# Nanobody design against the plasmid stabilization protein ParE

Target, bacterial ParE: MAHIKLTRRANLDLVAIYDYSTEQWGEHVADEYINGLQNVLLLLQDNPKLLTYNPTISSRFQCFRHQKHWLICETIGDVIIVLTVLHTSMNLLENLKKYEPSLEQEAETLYKRLKN

Starting nanobody (both chains numbered sequentially): QVQLVESGGGLVQAGGSLRLSCAASGSISRFNSMGWYRQAPGKQRELVAAIGLAGSTNYADSVKGRFTISRDNAKNTVYLQMNSLKPGDTAVYYCNLVGFIDYSLYRYWGQGTQVTVSS

Predicted complex (target, then binder):
């Protein structure tokens, strides 16, 4: 069974998604979206092979789509680290390439804390 | 840690009603969902109903229209109102909470409460 851990960046992405959805469509819709995302994370925890590489999104990180967002992840040992959550309308290749070194550093730092 | 304490199970005649309660205590993240699963002898545990922080609900098809889930955020308590009970609803009912602690995904279960529906 894999363990799911969010980086600080990924957690802030979830807060931003919830706040935006609340403003646009109200708390009920935002609540449904976040609950759906939590269910996806539980699914990935039980079925980590559902994370795959998609070269149109990233050649470096694993990806999984939930509705209008991509979960960008890296698996280290038995831990799935959610690095960031990005909207499908973004220029994902350009954004992920730009931030790749910092995302890699965040994942490594988080993994080392979990091992200690 | 989160602790979940269920109450409200028991024996009831077919067509009757029960109300289950589950109080959560401990460190509970902002984004969480609470719910009820059930397990009958020889069967897999299955979702009955779930409710998000802002009240969005999800029900198993077998209980729609008969069961109502609700939550009291001030008490961190989830309720399951079970009406028109059938013998097929006989199971151990487990409270469930899903959320994040220190950015780690977690899933907590209660000890379960027996619901028995007699013919």
């Amino acid at each position: 069974m894999a363990h799911i851990k969010l980086t600080r960046r990924a957690n802030l992405d979830l807060v931003a998604i919830y706040d935006y959805s609340t403003e646009q469509w109200g708390e009920h819709v935002a609540d449904e979206y976040i609950n759906g995302l939590q269910n996806v994370l539980l699914l990935l925890q039980d079925n980590p092979k559902l994370l795959t590489y998609n070269p149109t999104i990233s050649s470096r990180f694993q990806c999984f789509r939930h509705q209008k967002h991509w979960l960008i992840c890296e698996t280290i040992g038995d831990v799935i680290i959610v690095l960031t959550v990005l909207h499908t309308s973004m220029n994902l290749l350009e954004n992920l390439k730009k931030y790749e070194p910092s995302l890699e550093q965040e994942a490594e730092t988080l993994y080392k804390r979990l091992k200690n | 840690q989160v602790q979940l304490v269920e109450s409200g199970g028991g024996l009831v005649q077919a067509g009757g009603s029960l109300r289950l309660s589950c109080a959560a205590s401990g460190s509970i993240s902002r984004f969480n969902s609470m719910g009820w699963y059930r397990q009958a002898p020889g069967k897999q545990r299955e979702l009955v109903a779930a409710i998000g922080l802002a009240g969005s609900t999800n029900y198993a098809d077998s209980v729609k229209g008969r069961f109502t889930i609700s939550r009291d955020n001030a008490k961190n308590t989830v309720y399951l109102q079970m009406n028109s009970l059938k013998p097929g609803d006989t199971a151990v009912y487990y409270c469930n909470l899903v959320g994040f602690i220190d950015y780690s995904l977690y899933r907590y279960w209660g000890q379960g409460t027996q619901v028995t529906v007699s013919s």

All structures and changes in binding described here were computed, not measured.

## Trial 1: S33I

The nanobody's Ser33, in CDR1, only grazed target Asn35 and Gln38. With S33I, the design was a better predicted binder and became the current lead.

Ile33 packed against both residues, although the backbone of nanobody Phe31 lost a hydrogen bond to target Gln38. The larger, branched side chain probably filled space along the target helix that serine had left empty.

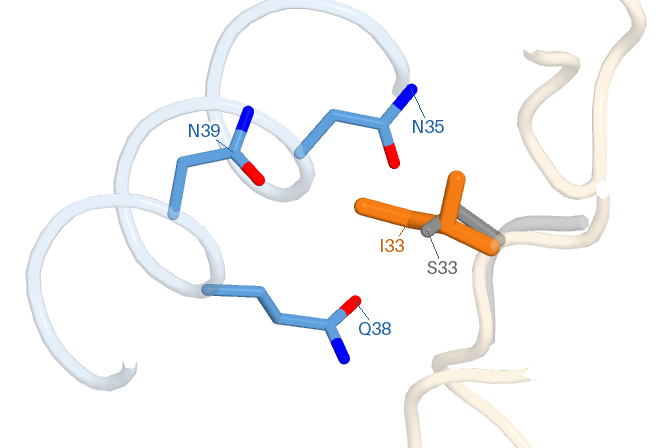
S33I beside target Asn35, Gln38 and Asn39, with the old side chain gray, the new one orange and target residues blue. Here and below, any dashes link polar atoms that lie close in one sampled model; the discussion ignores those that don't recur across predictions.

## Trial 2: Y103H and S104T

In CDR3, Tyr103 paired backbone to backbone with target Leu6 and packed on Leu6 and Asn11, while Ser104 hydrogen-bonded to target Lys5. Together, Y103H and S104T gave a poorer predicted binder than the current lead.

His103 kept the pairing and added a hydrogen bond to Leu6's backbone, but lost the packing. Thr104 kept its bond and packed on Lys5. Elsewhere, nanobody Phe31 regained its bond and Ser56 lost side-chain bonds to target Asp31 and Asn35. The smaller ring may have covered too little surface, though the mutations were not separated here.

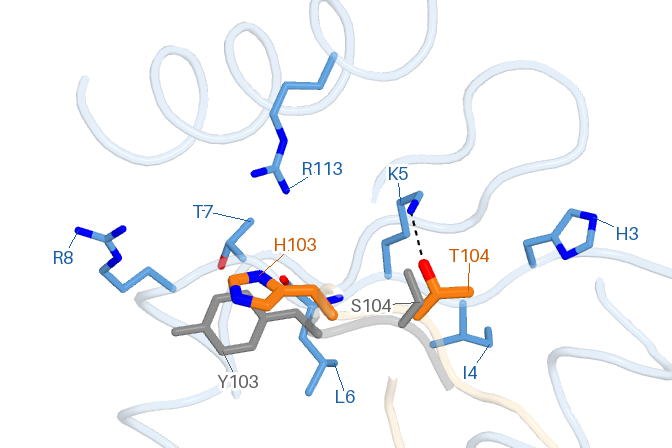
Y103H and S104T with target residues His3 through Arg8 and Arg113.

## Trial 3: L53V and S56A

Both CDR2 residues hydrogen-bonded to target Asp31 through their backbones. Ser56 also bonded through its side chain to Asp31 and Asn35, and lay against target His28, Asp31 and Glu32. The double mutant was a better predicted binder and took over as the current lead.

Both backbone bonds survived, and Ala56 still packed on Asp31 and Glu32. The serine hydroxyl thus seemed dispensable, perhaps because its bonds barely repaid the cost of shedding water. Either mutation could have supplied the gain.

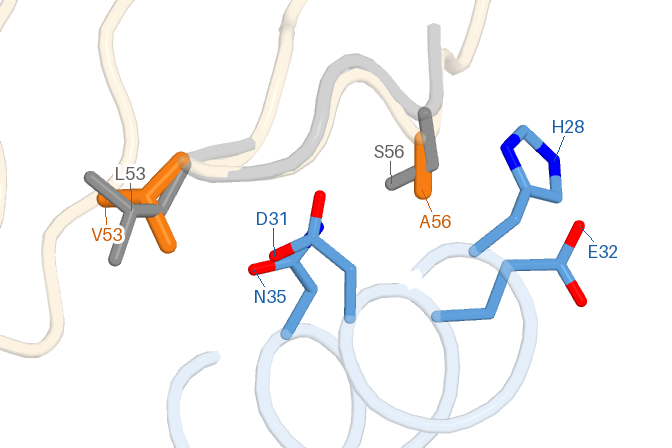
L53V and S56A near target His28, Asp31, Glu32 and Asn35.

## Trial 4: T57A and R107Q

Thr57 in CDR2 had no lasting contact with the target, and Arg107 in CDR3 only brushed target Leu42. Mutating both left a comparable predicted binder, so neither mutation was kept.

Ala57 made no steady contact either. Gln107 packed on Leu42, apparently too small a gain to matter.

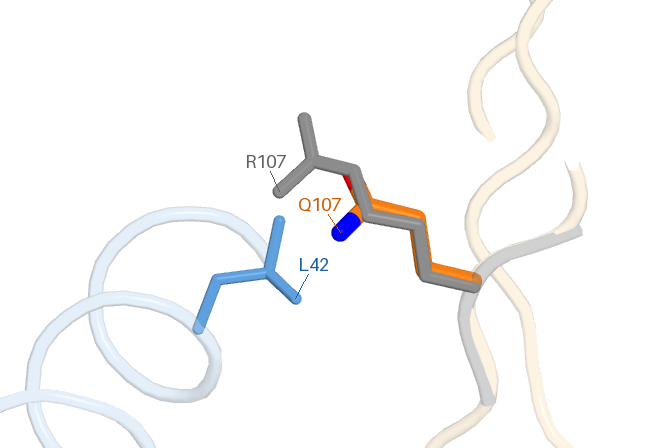
R107Q next to target Leu42.

## Trial 5: A54N and D102N

Ala54 in CDR2 packed on target Glu27 and Asp31, with a backbone bond to the latter. Asp102 in CDR3 made a backbone bond to target Lys5. The variant with two new asparagines was a poorer predicted binder and was dropped.

Those contacts all persisted, Asn54 added a hydrogen bond to target Tyr18, and nanobody Phe31 regained its bond to Gln38. The contacts therefore did not explain the decline, although removing a negative charge near Lys5 may have contributed.

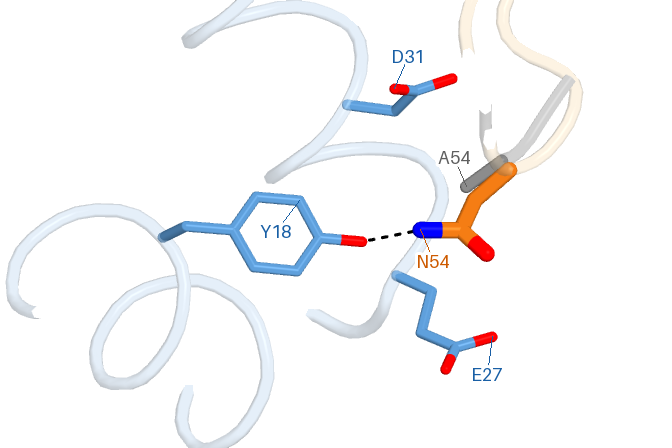
A54N among target Tyr18, Glu27 and Asp31.

## Trial 6: S104T

The nanobody's Ser104, hydrogen-bonded to target Lys5, was now mutated alone. The result was neither a better nor a poorer predicted binder, and the current lead stayed.

Threonine also carries a hydroxyl and made the same bond. Its neutrality suggested that Y103H had been the costly mutation in trial 2.

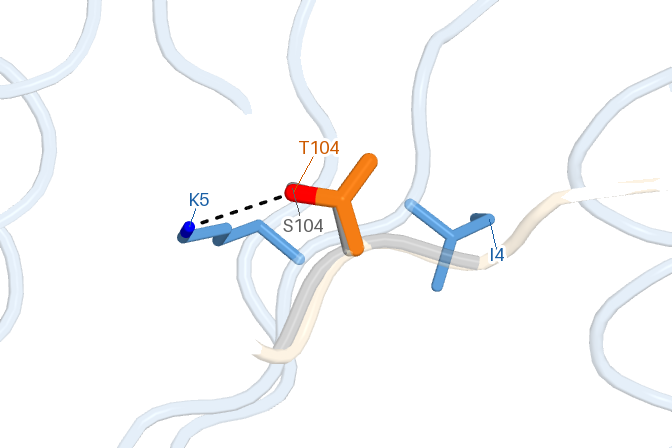
S104T beside target Ile4 and Lys5.

## Trial 7: R107Q

The nanobody's Arg107 lightly touched target Leu42. On its own, R107Q yielded an equivalent predicted binder and was not adopted.

Glutamine again packed on Leu42. Neither this contact nor the lost positive charge seemed to count for much.

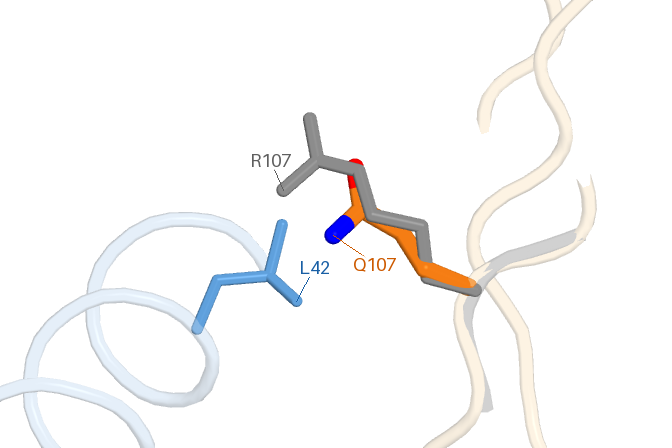
R107Q and target Leu42.

## Trial 8: S29G, F100I and S104T

Ser29 in CDR1 had no stable target contact, Phe100 in CDR3 packed on target Leu6, Gln38 and Leu41, and Ser104 bonded to target Lys5. As a predicted binder, the triple mutant was level with the current lead, which was retained.

Gly29 remained out of contact, Ile100 reached only Leu6, and Thr104 both bonded to and packed on Lys5. Nanobody Tyr103 traded packing on target Leu6 and Asn11 for Thr7, while Asp102 lost its bond to Lys5. The loop seemed able to accommodate a smaller hydrophobic residue at position 100.

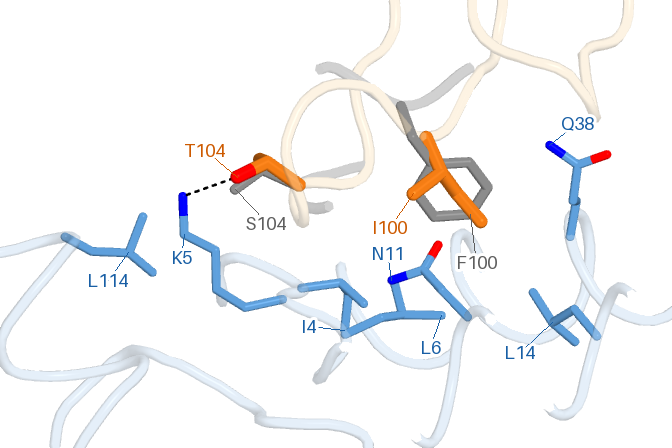
F100I and S104T with target residues including Lys5, Leu6, Asn11 and Gln38.

## Trial 9: S104T and R107Q

In CDR3, Ser104 bonded to target Lys5 and Arg107 skimmed target Leu42. Combining the two mutations produced much the same predicted binder, and the current lead stood.

Thr104 preserved the bond and Gln107 packed on Leu42, as each had done alone, with no sign of cooperation.

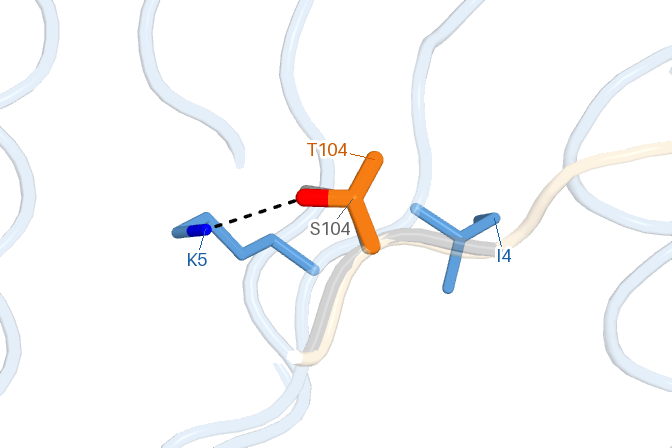
S104T against target Ile4 and Lys5.

## Trial 10: I33S and A54Y

The nanobody's Ile33 packed on target Asn35 and Gln38, and its Ala54 sat against target Glu27 and Asp31. This pair of mutations made a far poorer predicted binder and was discarded.

Ser33 again barely reached the helix. Tyr54 kept its contacts with Asp31 but exchanged Glu27 for target Tyr18, and nanobody Asp102 lost its bond to Lys5. Undoing trial 1 probably accounted for part of the loss, and the bulky tyrosine may have added to it.

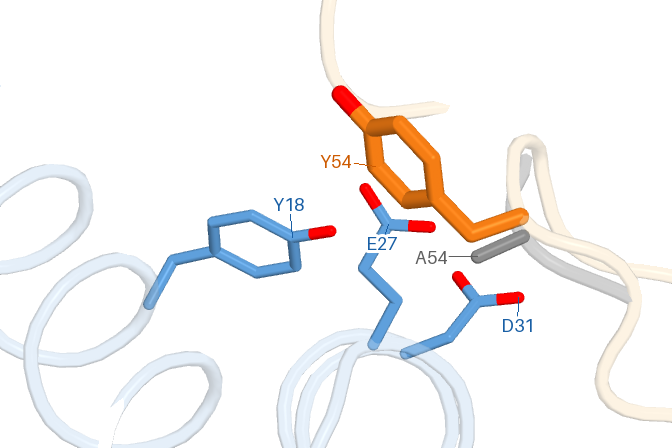
A54Y with target Tyr18, Glu27 and Asp31.

## Trial 11: V53K, A56S and S104F

The nanobody's Val53 and Ala56 made backbone bonds to target Asp31, Ala56 packed on Asp31 and Glu32, and Ser104 bonded to target Lys5. With all three mutated, the design was a similar predicted binder and did not replace the current lead.

Lys53 kept the backbone bond, and Ser56 restored the side-chain bonds to target Asp31 and Asn35. Phe104 gave up hydrogen bonding to pack on target His3, Lys5 and Leu114. Positions 53 and 104 looked tolerant, though opposing effects could have cancelled.

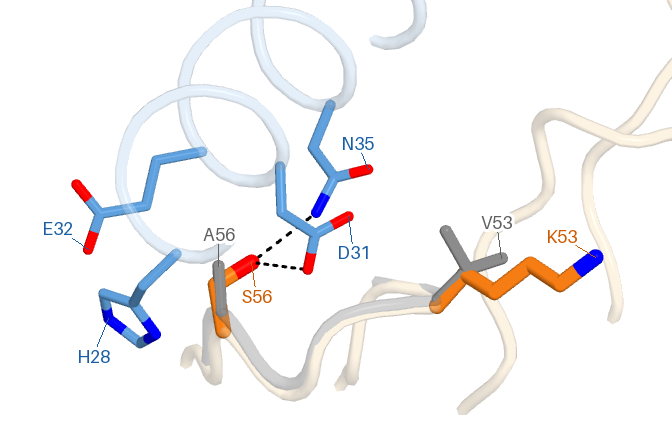
V53K and A56S near target His28, Asp31, Glu32 and Asn35.

## Trial 12: L105F

Leu105 in CDR3 paired its backbone with target Ile4 and packed on Ile4, Leu41 and Leu42. L105F was a poorer predicted binder, so leucine stayed.

Phe105 kept those contacts and also reached target Gln38 and Gln45. Nanobody Ser104 gained packing on Lys5, but Asp102 lost its bond there. The rigid ring probably fitted this hydrophobic site less well, despite touching more of it.

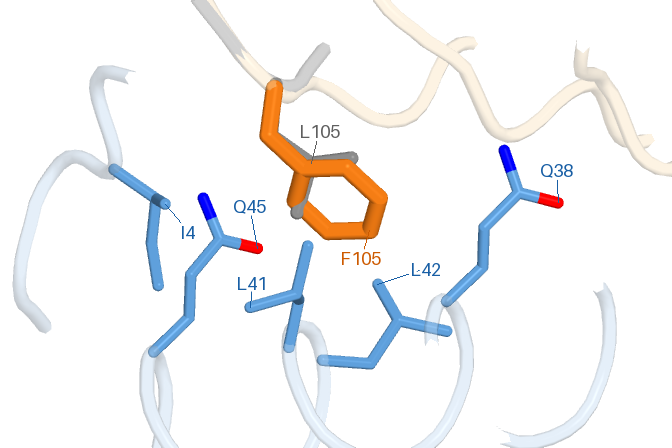
L105F among target Ile4, Gln38, Leu41, Leu42 and Gln45.

## Trial 13: F100I, S104T and Y106R

Within CDR3, Phe100 packed on target Leu6, Gln38 and Leu41, Ser104 bonded to target Lys5, and Tyr106 had no persistent contact. The three mutations gave a better predicted binder, which became the current lead.

Ile100 and Thr104 behaved as in trial 8, and Arg106 lay near the like-charged Lys5. Nanobody Tyr103 gained packing on target Thr7 and Leu110 but lost it on Leu6. The Ile33 contact with Gln38 and the Asp102 bond to Lys5 also disappeared. Comparison with trial 8 pointed toward Y106R, but that mutation was never isolated and that trial included S29G. The contacts offered no clear explanation.

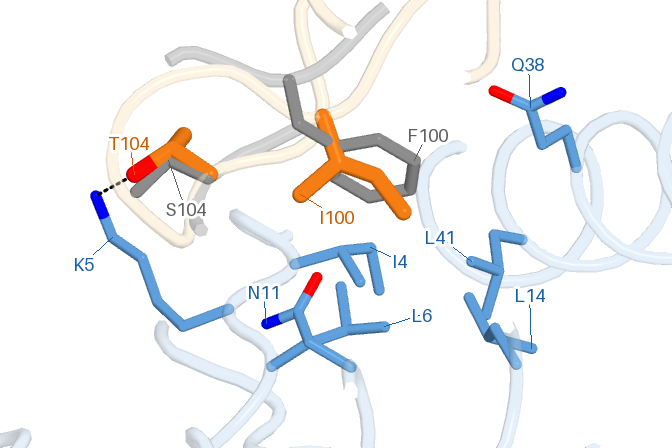
F100I and S104T with target residues including Lys5, Leu6, Gln38 and Leu41.

## Trial 14: F31L and G52D

Phe31 in CDR1 packed on target Leu14, Val15, Tyr18 and Ile34, while Gly52 in CDR2 just touched target Asp31 and Asn35. The mutant was a much poorer predicted binder than the current lead.

It could not be placed reliably on the target, so its contacts were unknown. Leucine may have underfilled the hydrophobic patch, or aspartate may have brought unwelcome bulk and charge near Asp31.

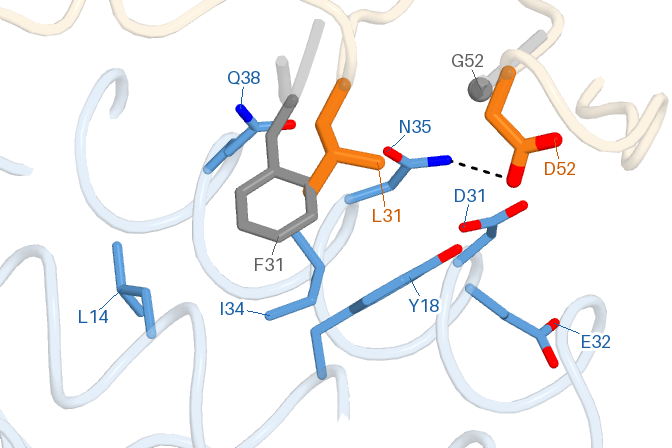
F31L and G52D with target residues including Leu14, Tyr18, Asp31, Ile34 and Asn35.

## Trial 15: F31Y and V98H

The nanobody's Phe31 occupied that same hydrophobic patch, and Val98 in CDR3 packed on target Leu42. A far poorer predicted binder resulted, and both mutations were rejected.

Tyr31 made a backbone bond to target Gln38 but packed only on Tyr18, losing Leu14, Val15 and Ile34. His98 kept Leu42 and bonded to target Asn39, and nanobody Arg107 gained a salt bridge to target Asp46. The new polar contacts did not compensate. A hydroxyl plausibly suited the nonpolar patch badly, though V98H may have shared responsibility.

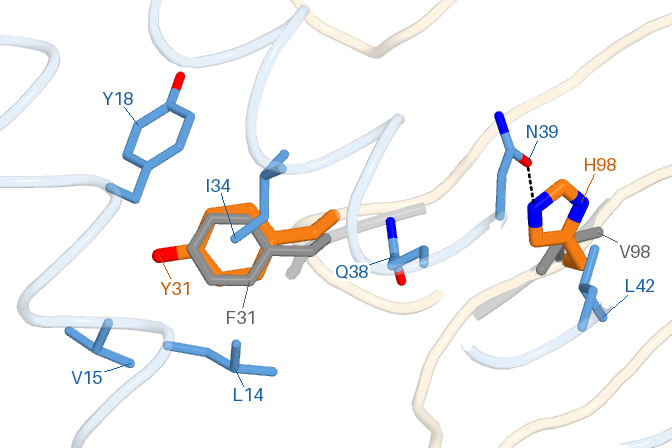
F31Y and V98H with target Leu14, Val15, Tyr18, Ile34, Gln38, Asn39 and Leu42.

## Trial 16: G55K and A56M

In CDR2, Gly55 and Ala56 both made backbone bonds to target Asp31, and Ala56 packed on target His28, Asp31 and Glu32. Enlarging both made the design a much poorer predicted binder, leaving the current lead in place.

No trustworthy complex emerged. Long side chains may have crowded the helix, or losing glycine may have strained the turn.

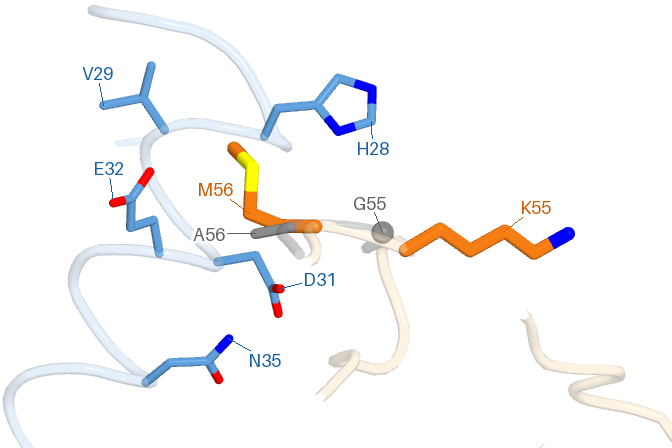
G55K and A56M with target His28, Val29, Asp31, Glu32 and Asn35.

## The final design

The best design came from trial 13 and carried S33I, L53V, S56A, F100I, S104T and Y106R. It was a far better predicted binder than the starting nanobody, with a confidently modelled interface.

Final sequence: QVQLVESGGGLVQAGGSLRLSCAASGSISRFNIMGWYRQAPGKQRELVAAIGVAGATNYADSVKGRFTISRDNAKNTVYLQMNSLKPGDTAVYYCNLVGIIDYTLRRYWGQGTQVTVSS

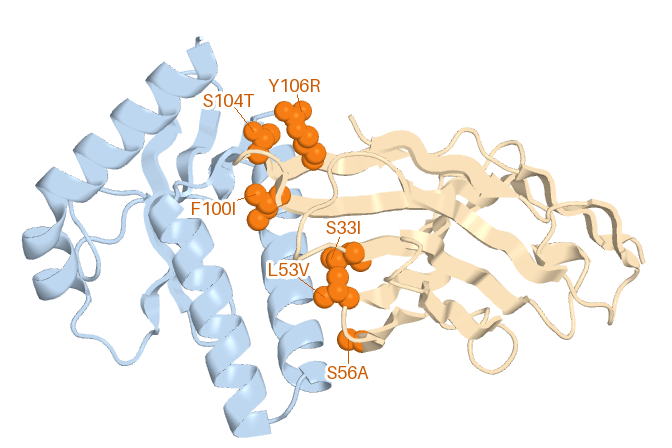
The final complex, with the target pale blue, the nanobody pale orange and side chains that differ from the start as orange spheres.

## What ParE wants from a binder

In CDR1, the predictions favored Phe31 on the target's Leu14, Val15, Tyr18 and Ile34 patch, and isoleucine over serine at position 33, against target Asn35. Nanobody Arg30 formed a salt bridge with target Asp19, although it was never varied.

In CDR2, they favored small residues at positions 52 and 54 to 56, with the backbone of residues 53 to 56 bonding to target Asp31.

In CDR3, they favored Tyr103 and Leu105, whose backbones paired with target Leu6 and Ile4, along with hydrophobic side chains at 98 and 100 against target Leu42 and Leu6. Positions 104 and 107 were permissive, and Arg106 belonged to the best combination for unclear reasons.

The predictions argued against phenylalanine at 105 and, on evidence from paired mutations, against replacing Phe31 or Tyr103 or enlarging the CDR2 turn. Extra contacts alone did not reliably make a better predicted binder.